Substitutions in a minibinder against the immunity protein Imm1, round by round

The target is immunity protein Imm1 from *Amycolatopsis*: MQLSVDTWDGVHVSFVEIGEPTLEQVLEAVDQLDSKIHTEVSVRRDEPFEYLTIAGGPEYFLVSGEGRDGSFPQLTTPDAGEGKVTLVVGGQSSEFNLTDVVRRDRIPGAVQQLFDGLTEDLPAPWVVE

The starting minibinder is: SALEEVKKQKEVWKKKGDSRIVALLSEAIRYLKARDNGDDDDENDNLIRFYLSRALWWVKRLVKDWKDDPLVKLIERIKNQ

Predicted structure:
């Protein structure tokens, strides 16, 4: 499994990669996300192929990926009400509905779900396409 | 070729002004070039899939009738090869 974190210096991006990351290493990388210098963490498994991306920060995160069955899960907050937040994802500012993003306390469970596997039958509050 | 078709789509999306999709396609092009030069191992194929799948996710979000979008059709064809 491969962990990747972006680092932005103006318009230039570089990546730090860690092979065989622990849950703790992934969470440490997520804690660097500030919608400015670090905007996207990805964790990829090559066999079976699946990945999760955790983007934005520091308070709200877009959590999306591709499951081993080719589905596209996204972790949501259905009870967040109306409202929007601006996150920087892949170095680009975007506005997101609060229902489409999550707070930090949901991230450990999302990473564990990737370690256990991403499939089309994930329960709410995952939304799977 | 897959490489030439992805390059064409990168230019289409550059004209649309979406630099996030352009960046993801640029990374996919990097690994498609490596594949055409003989670096066709499983890791390289997974990196091609990884960046194209992330671009696909954004197209689904940005385009109303995304199933008919030329980039979506290209990505699905590449992933199924």

The structures are computer models, and the binding changes come from a computational model that scores those predicted interfaces, so nothing here was measured.

1. p.Ser19Gln left predicted binding essentially unchanged, so the starting design remained the parent. Ser19 sits on the binder's helix 2, where its side chain hydrogen-bonded to the target's Gln92. With Gln19, the binder's backbone made the hydrogen bond to Gln92 instead. The same target residue was still engaged, which may be why the longer amide side chain brought neither gain nor loss.

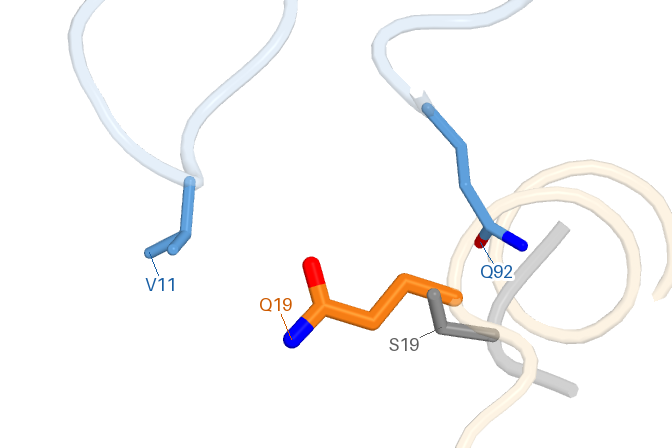
Close-up of p.Ser19Gln with the target's Val11 and Gln92; the old side chain is gray, the new one orange and the target's residues blue. Dashes in these pictures mark polar contacts in a single prediction; only those that persist from model to model count as bonds in the text.

2. With p.Ser19Lys, predicted binding again came out level, and the parent stayed as it was. Lys19 reached the backbone of the target's Gly91 with a hydrogen bond and packed against Gln92, while the binder's own backbone also hydrogen-bonded to Gln92. Elsewhere, the binder's Trp57 lost its packing on the target's Phe72. The local gains may have been offset by that loss.

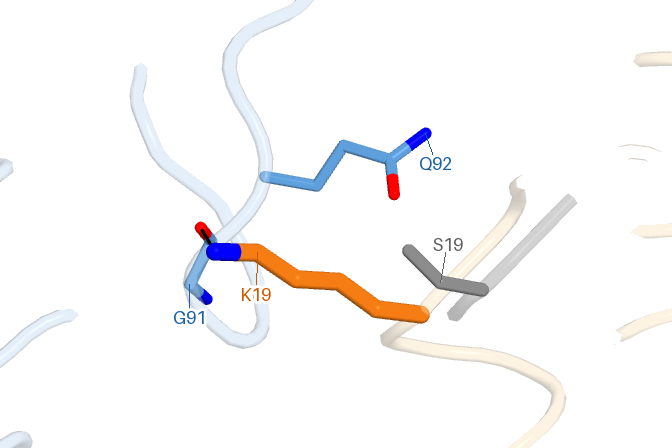
Close-up of p.Ser19Lys with the target's Gly91 and Gln92.

3. p.Phe50Tyr ranked worse than the parent and was dropped. Phe50, on helix 3, packed against the target's Ser42, Arg44, Phe49 and Tyr51. Tyr50 kept the last three and exchanged its packing on Ser42 for a hydrogen bond to the same residue. On paper that looks like an even trade, and the contacts do not explain why it was predicted to cost affinity.

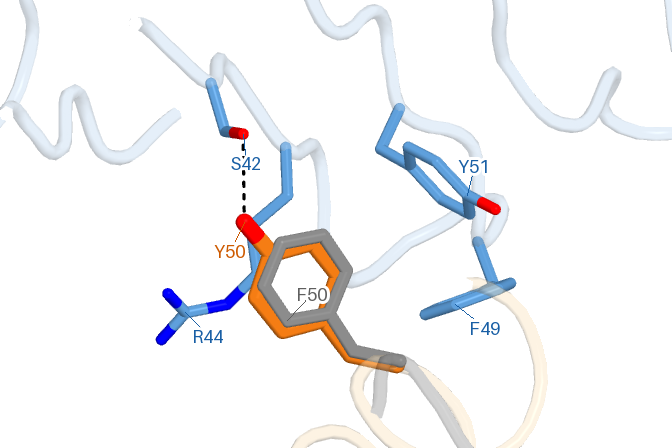
Close-up of p.Phe50Tyr with the target's Ser42, Arg44, Phe49 and Tyr51.

4. p.Arg54Asp came out far behind in the prediction, so the parent was kept. Arg54, on helix 3, formed a salt bridge with the target's Glu40 and packed on Tyr51. Asp54 lost both and put a negative charge near Glu40. The binder's Arg20 then paired with Glu40, giving up its hydrogen bonds to Val89, Gln92 and Ser94, while Asn46 gained one to Asp46. The likely reason is charge: an acid facing an acid should repel.

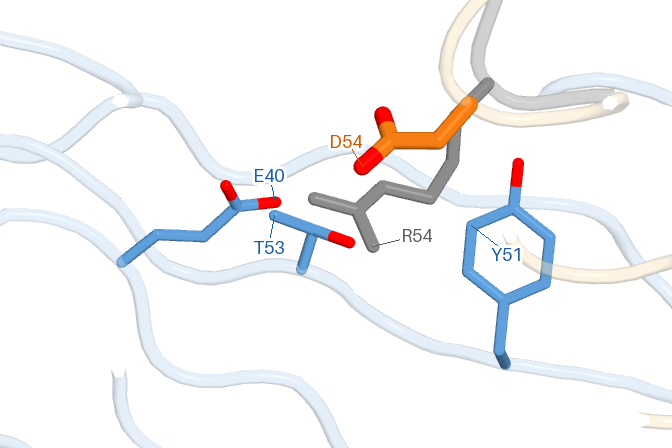
Close-up of p.Arg54Asp with the target's Glu40, Tyr51 and Thr53.

5. A large drop in predicted affinity followed p.Arg20Tyr, and the parent again stood. Arg20, on helix 2, had hydrogen-bonded to the backbone of the target's Val89 and Gln92 and to Ser94, while packing on Val89 and Gln92. Tyr20 turned to another patch, packing on Trp8, Phe15, Glu40 and Gly90 and hydrogen-bonding to Glu40. The binder's Leu56 and Trp57 also lost Phe72, and Trp58 lost Leu62. Tyrosine lacks arginine's charge and length, which probably made it a poor replacement here.

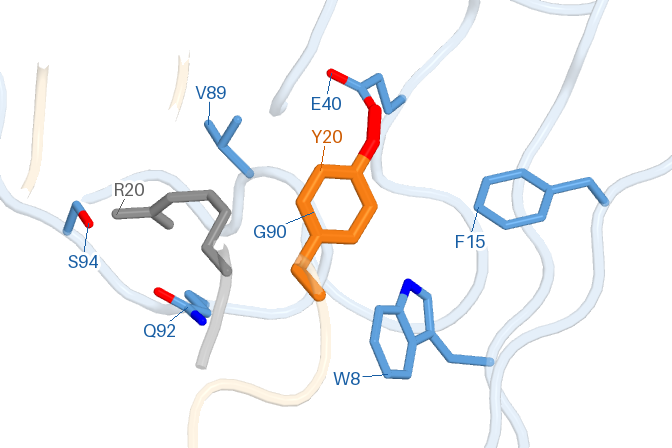
Close-up of p.Arg20Tyr with the target's Trp8, Phe15, Glu40, Val89, Gly90, Gln92 and Ser94.

6. p.Phe50Thr ranked far worse, leaving the parent in place. The model could not settle on a trustworthy placement for this variant, so there are no new contacts to compare with the packing of Phe50 on Ser42, Arg44, Phe49 and Tyr51. Threonine is much smaller and has no aromatic ring, so a plausible reason is the loss of surface that filled this part of the interface.

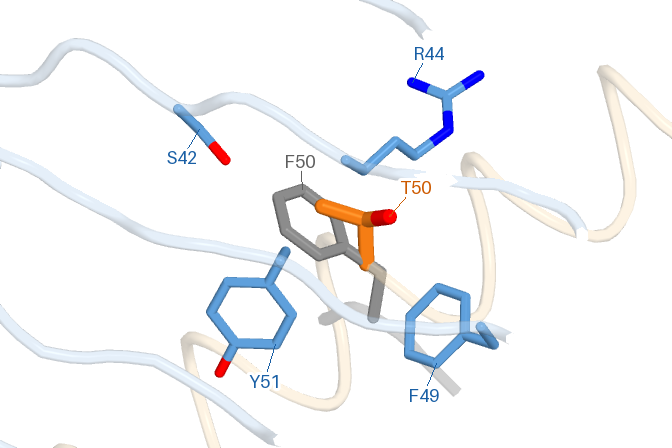
Close-up of p.Phe50Thr with the target's Ser42, Arg44, Phe49 and Tyr51.

7. p.Ser53Phe is expected to reduce affinity, and it was not carried forward. Ser53, on helix 3, packed on the target's Tyr51 and hydrogen-bonded to Glu66. Phe53 only packed on Glu66. Around it, the binder's Leu56 and Trp57 both lost Phe72, and Asn46 swapped packing on Asp46 for a hydrogen bond to it. The bulky ring may have disturbed its neighbours' contacts with Phe72.

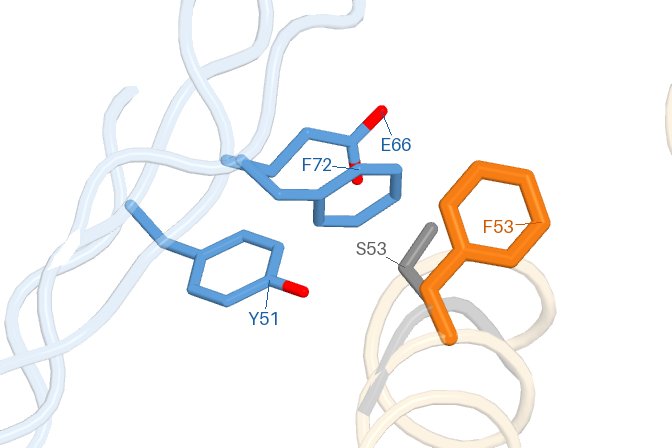
Close-up of p.Ser53Phe with the target's Tyr51, Glu66 and Phe72.

8. p.Trp58Ile fell far behind the parent in the prediction and was set aside. Trp58, on helix 3, packed on a greasy patch of the target made up of Leu62, Val89 and Phe96. No reliable placement emerged for the isoleucine variant, so its contacts cannot be read. Isoleucine is hydrophobic too, but smaller and not aromatic, and it probably covers less of that patch.

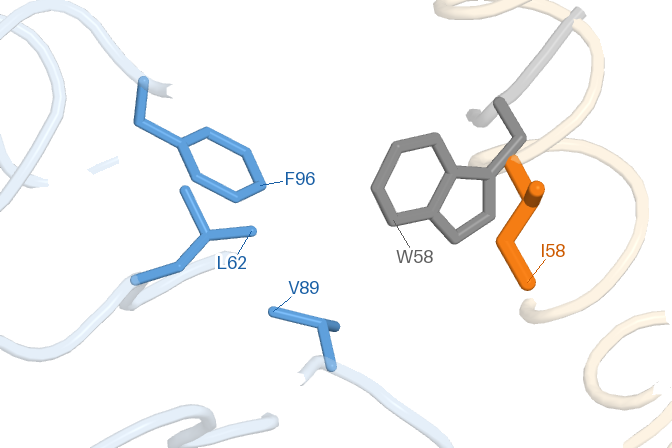
Close-up of p.Trp58Ile with the target's Leu62, Val89 and Phe96.

9. p.Ala23Asn came out ahead in the prediction and became the new parent. Ala23, on helix 2, had no lasting contact with the target, and Asn23 made only a marginal one with the target's Trp8. That is too little to account for the improvement, so the reason remains open.

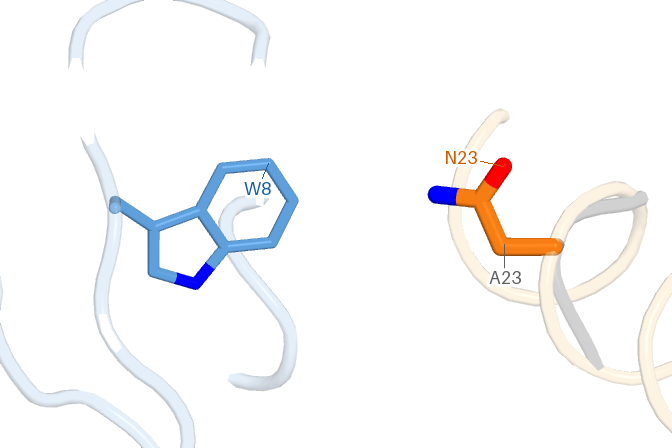
Close-up of p.Ala23Asn with the target's Trp8.

10. Tested on the Asn23 parent, p.Arg20Leu ranked worse, and the parent did not change. Arg20 was hydrogen-bonding to Val89, Gln92 and Ser94 and packing on Val89, Gly90 and Gln92. Leu20 kept only the packing on Gly90 and Gln92, and the neighbouring Ser19 lost its backbone hydrogen bond to Gln92. Leucine cannot replace arginine's side-chain hydrogen bonds, which likely explains the predicted loss.

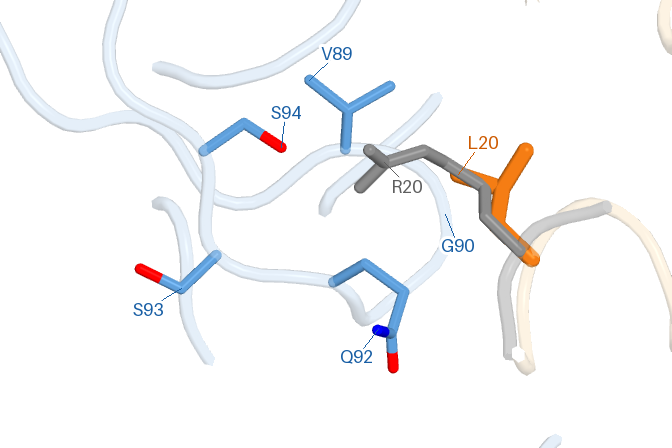
Close-up of p.Arg20Leu with the target's Val89, Gly90, Gln92, Ser93 and Ser94.

11. Predicted binding was unchanged with p.Glu43Tyr, so the parent was retained. In this parent, Glu43 on helix 3 sat near the target's Asp46, two negative charges side by side. Tyr43 removed that clash of charge but made no lasting contact of its own. Relief from mild repulsion with nothing put in its place could fit a neutral result.

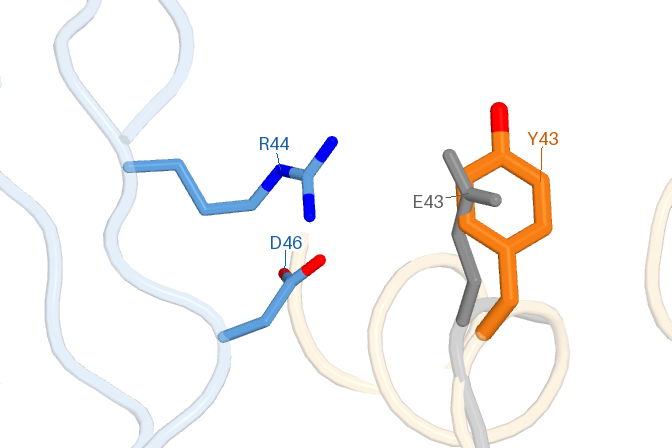
Close-up of p.Glu43Tyr with the target's Arg44 and Asp46.

12. p.Ser53Met ranked about level with the parent, which stayed in place. Met53 gave up the serine's hydrogen bond to the target's Glu66 but packed on Tyr51, Glu66 and Phe72. Elsewhere, the binder's Asn46 gained a hydrogen bond to Asp46, while Lys79 lost its salt bridge with Glu66. Added hydrophobic packing may have balanced the lost polar contacts.

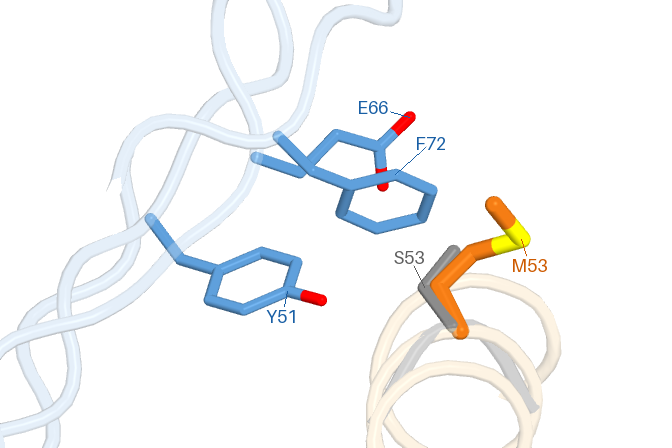
Close-up of p.Ser53Met with the target's Tyr51, Glu66 and Phe72.

13. p.Leu47Ala was predicted to bind far more weakly, and the parent was kept. Leu47, on helix 3, packed on the target's Arg44. Ala47 made only slight contact with it, and the binder's Arg20 lost its hydrogen bond to the backbone of Val89. Alanine's small side chain probably leaves too little surface against Arg44.

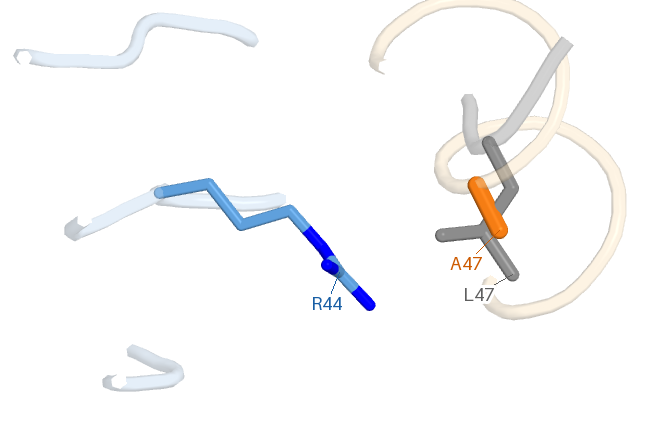
Close-up of p.Leu47Ala with the target's Arg44.

14. p.Asp42Leu improved predicted binding and was carried forward, giving a parent with Asn23 and Leu42. Asp42, on helix 3, had made no lasting contact. Leu42 packed on the target's Glu47, and the binder's Asn46 gained a hydrogen bond to Asp46. This edge of the target is acidic, so removing a negative charge from the binder may have helped, along with the new packing.

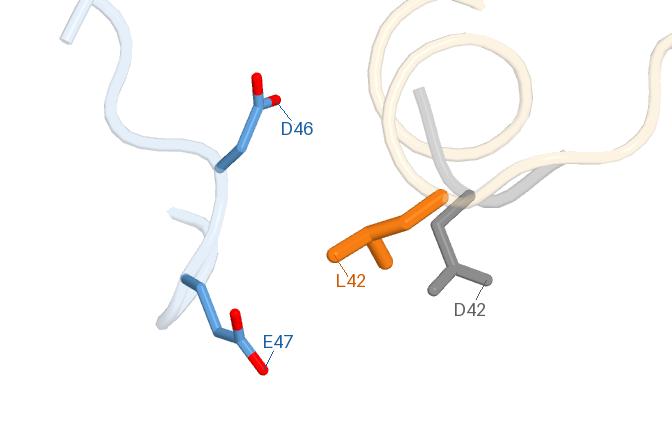
Close-up of p.Asp42Leu with the target's Asp46 and Glu47.

15. p.Leu47Tyr ranked far worse than the parent and was rejected. Yet Tyr47 still packed on the target's Arg44 and added a hydrogen bond to Glu17. The binder's Trp57 gained packing on Phe72, and Glu43 was no longer close to Asp46. Nothing in these contacts explains so large a predicted loss.

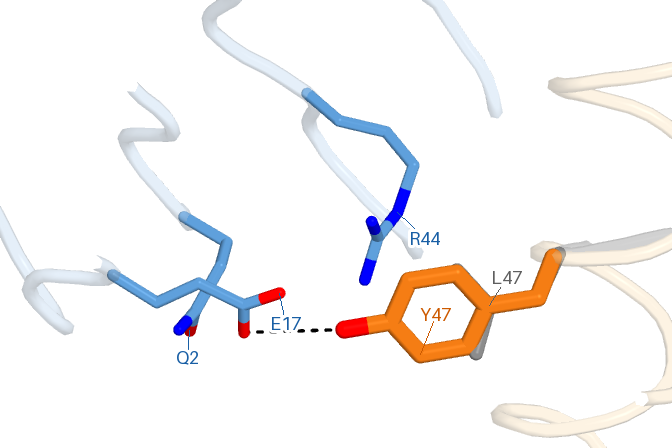
Close-up of p.Leu47Tyr with the target's Gln2, Glu17 and Arg44.

16. p.Trp58Phe is expected to reduce affinity, so the parent remained. Phe58 packed on the target's Val89 but lost Leu62 and Phe96. The binder's Arg54 gained packing on Thr53, while Leu47 lost its packing on Arg44. Phenylalanine is aromatic but smaller than tryptophan, and it seems unable to cover the whole patch.

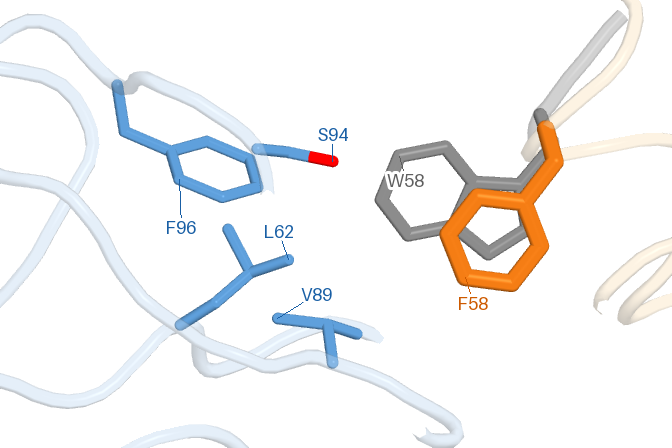
Close-up of p.Trp58Phe with the target's Leu62, Val89, Ser94 and Phe96.

17. p.Leu56Tyr ranked better and became the parent, joining Asn23 and Leu42. Leu56, on helix 3, packed on the target's Phe72, and Tyr56 did the same. Nearby, the binder's Ser53 gained a hydrogen bond to Tyr51 and lost its packing on Phe72. A larger, aromatic side chain may simply suit Phe72 better than leucine does.

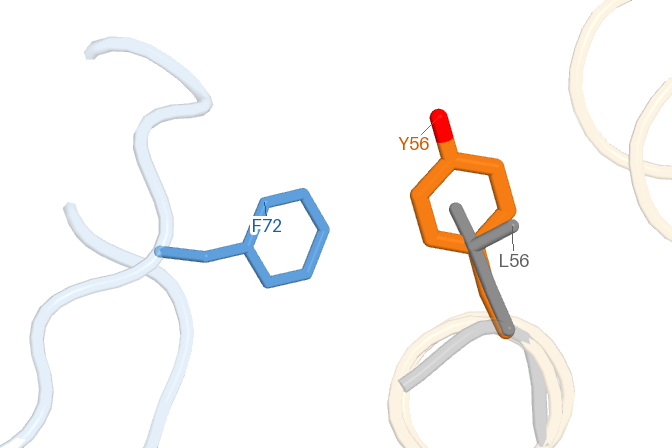
Close-up of p.Leu56Tyr with the target's Phe72.

18. p.Phe50Tyr, repeated on this updated parent, was again behind in the prediction and was not kept. The contacts changed just as before: Tyr50 hydrogen-bonded to the target's Ser42 instead of packing on it, and held on to Arg44, Phe49 and Tyr51. The preference for phenylalanine over tyrosine therefore held in both backgrounds, still without a clear cause.

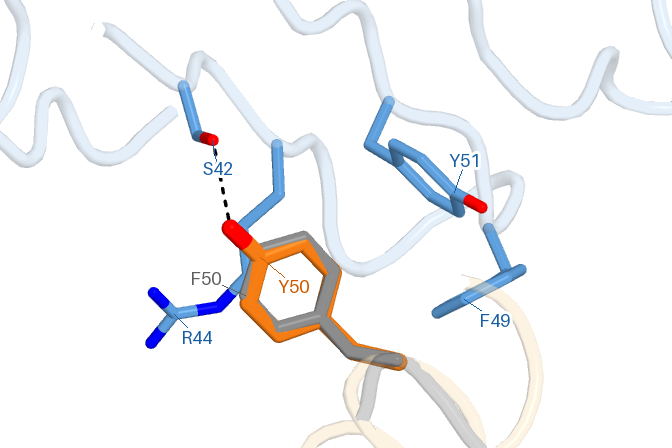
Close-up of p.Phe50Tyr in the updated parent with the target's Ser42, Arg44, Phe49 and Tyr51.

19. p.Phe50Glu brought no real change in predicted binding, and the parent was kept. Glu50 hydrogen-bonded to the target's Ser42, formed a salt bridge with Arg44, and still packed on Arg44, Phe49 and Tyr51. Elsewhere, the binder's Leu42 lost Glu47, while Glu27 gained packing on Phe15 and Arg54 on Thr53. The new charge pairing with Arg44 may have made up for the lost aromatic ring.

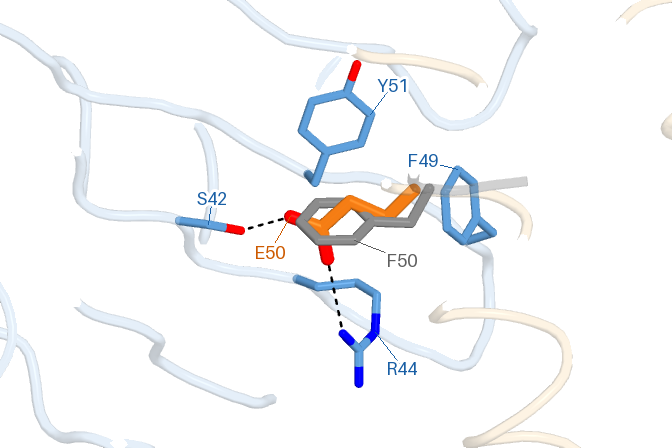
Close-up of p.Phe50Glu with the target's Ser42, Arg44, Phe49 and Tyr51.

The best design is therefore the parent from round 17, p.Ala23Asn/Asp42Leu/Leu56Tyr, which is predicted to bind far better than the starting minibinder: SALEEVKKQKEVWKKKGDSRIVNLLSEAIRYLKARDNGDDDLENDNLIRFYLSRAYWWVKRLVKDWKDDPLVKLIERIKNQ

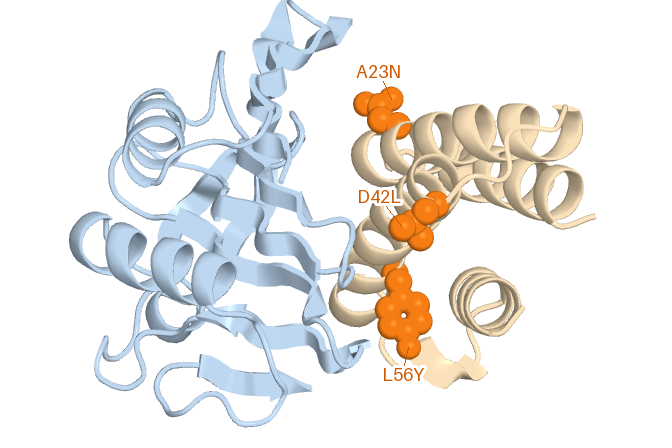
The whole final complex, with the target in pale blue, the binder in pale orange and the side chains that differ from the start as orange spheres.

What does this target seem to want from a binder? The predictions favor a helix 3 that carries most of the interface, with helix 2 adding polar contacts. Position 58 calls for tryptophan over Leu62, Val89 and Phe96, since both smaller hydrophobic replacements ranked worse. Position 47 favors leucine against Arg44: alanine and tyrosine both fell far behind, though only alanine's loss has an obvious reason. At position 56, an aromatic side chain suits Phe72. Position 50 is best left as phenylalanine; glutamate was tolerated, while tyrosine and threonine were not.

Arginine is favored at position 20, where it hydrogen-bonds around Val89, Gln92 and Ser94, and a positive charge at position 54 suits Glu40. Avoid an acid there. Near Asp46 and Glu47, a hydrophobic residue at position 42 was preferred to an acid. Position 53 accepted serine or methionine but not phenylalanine, and positions 19 and 43 were forgiving. Asparagine at position 23 helped for reasons the contacts do not show.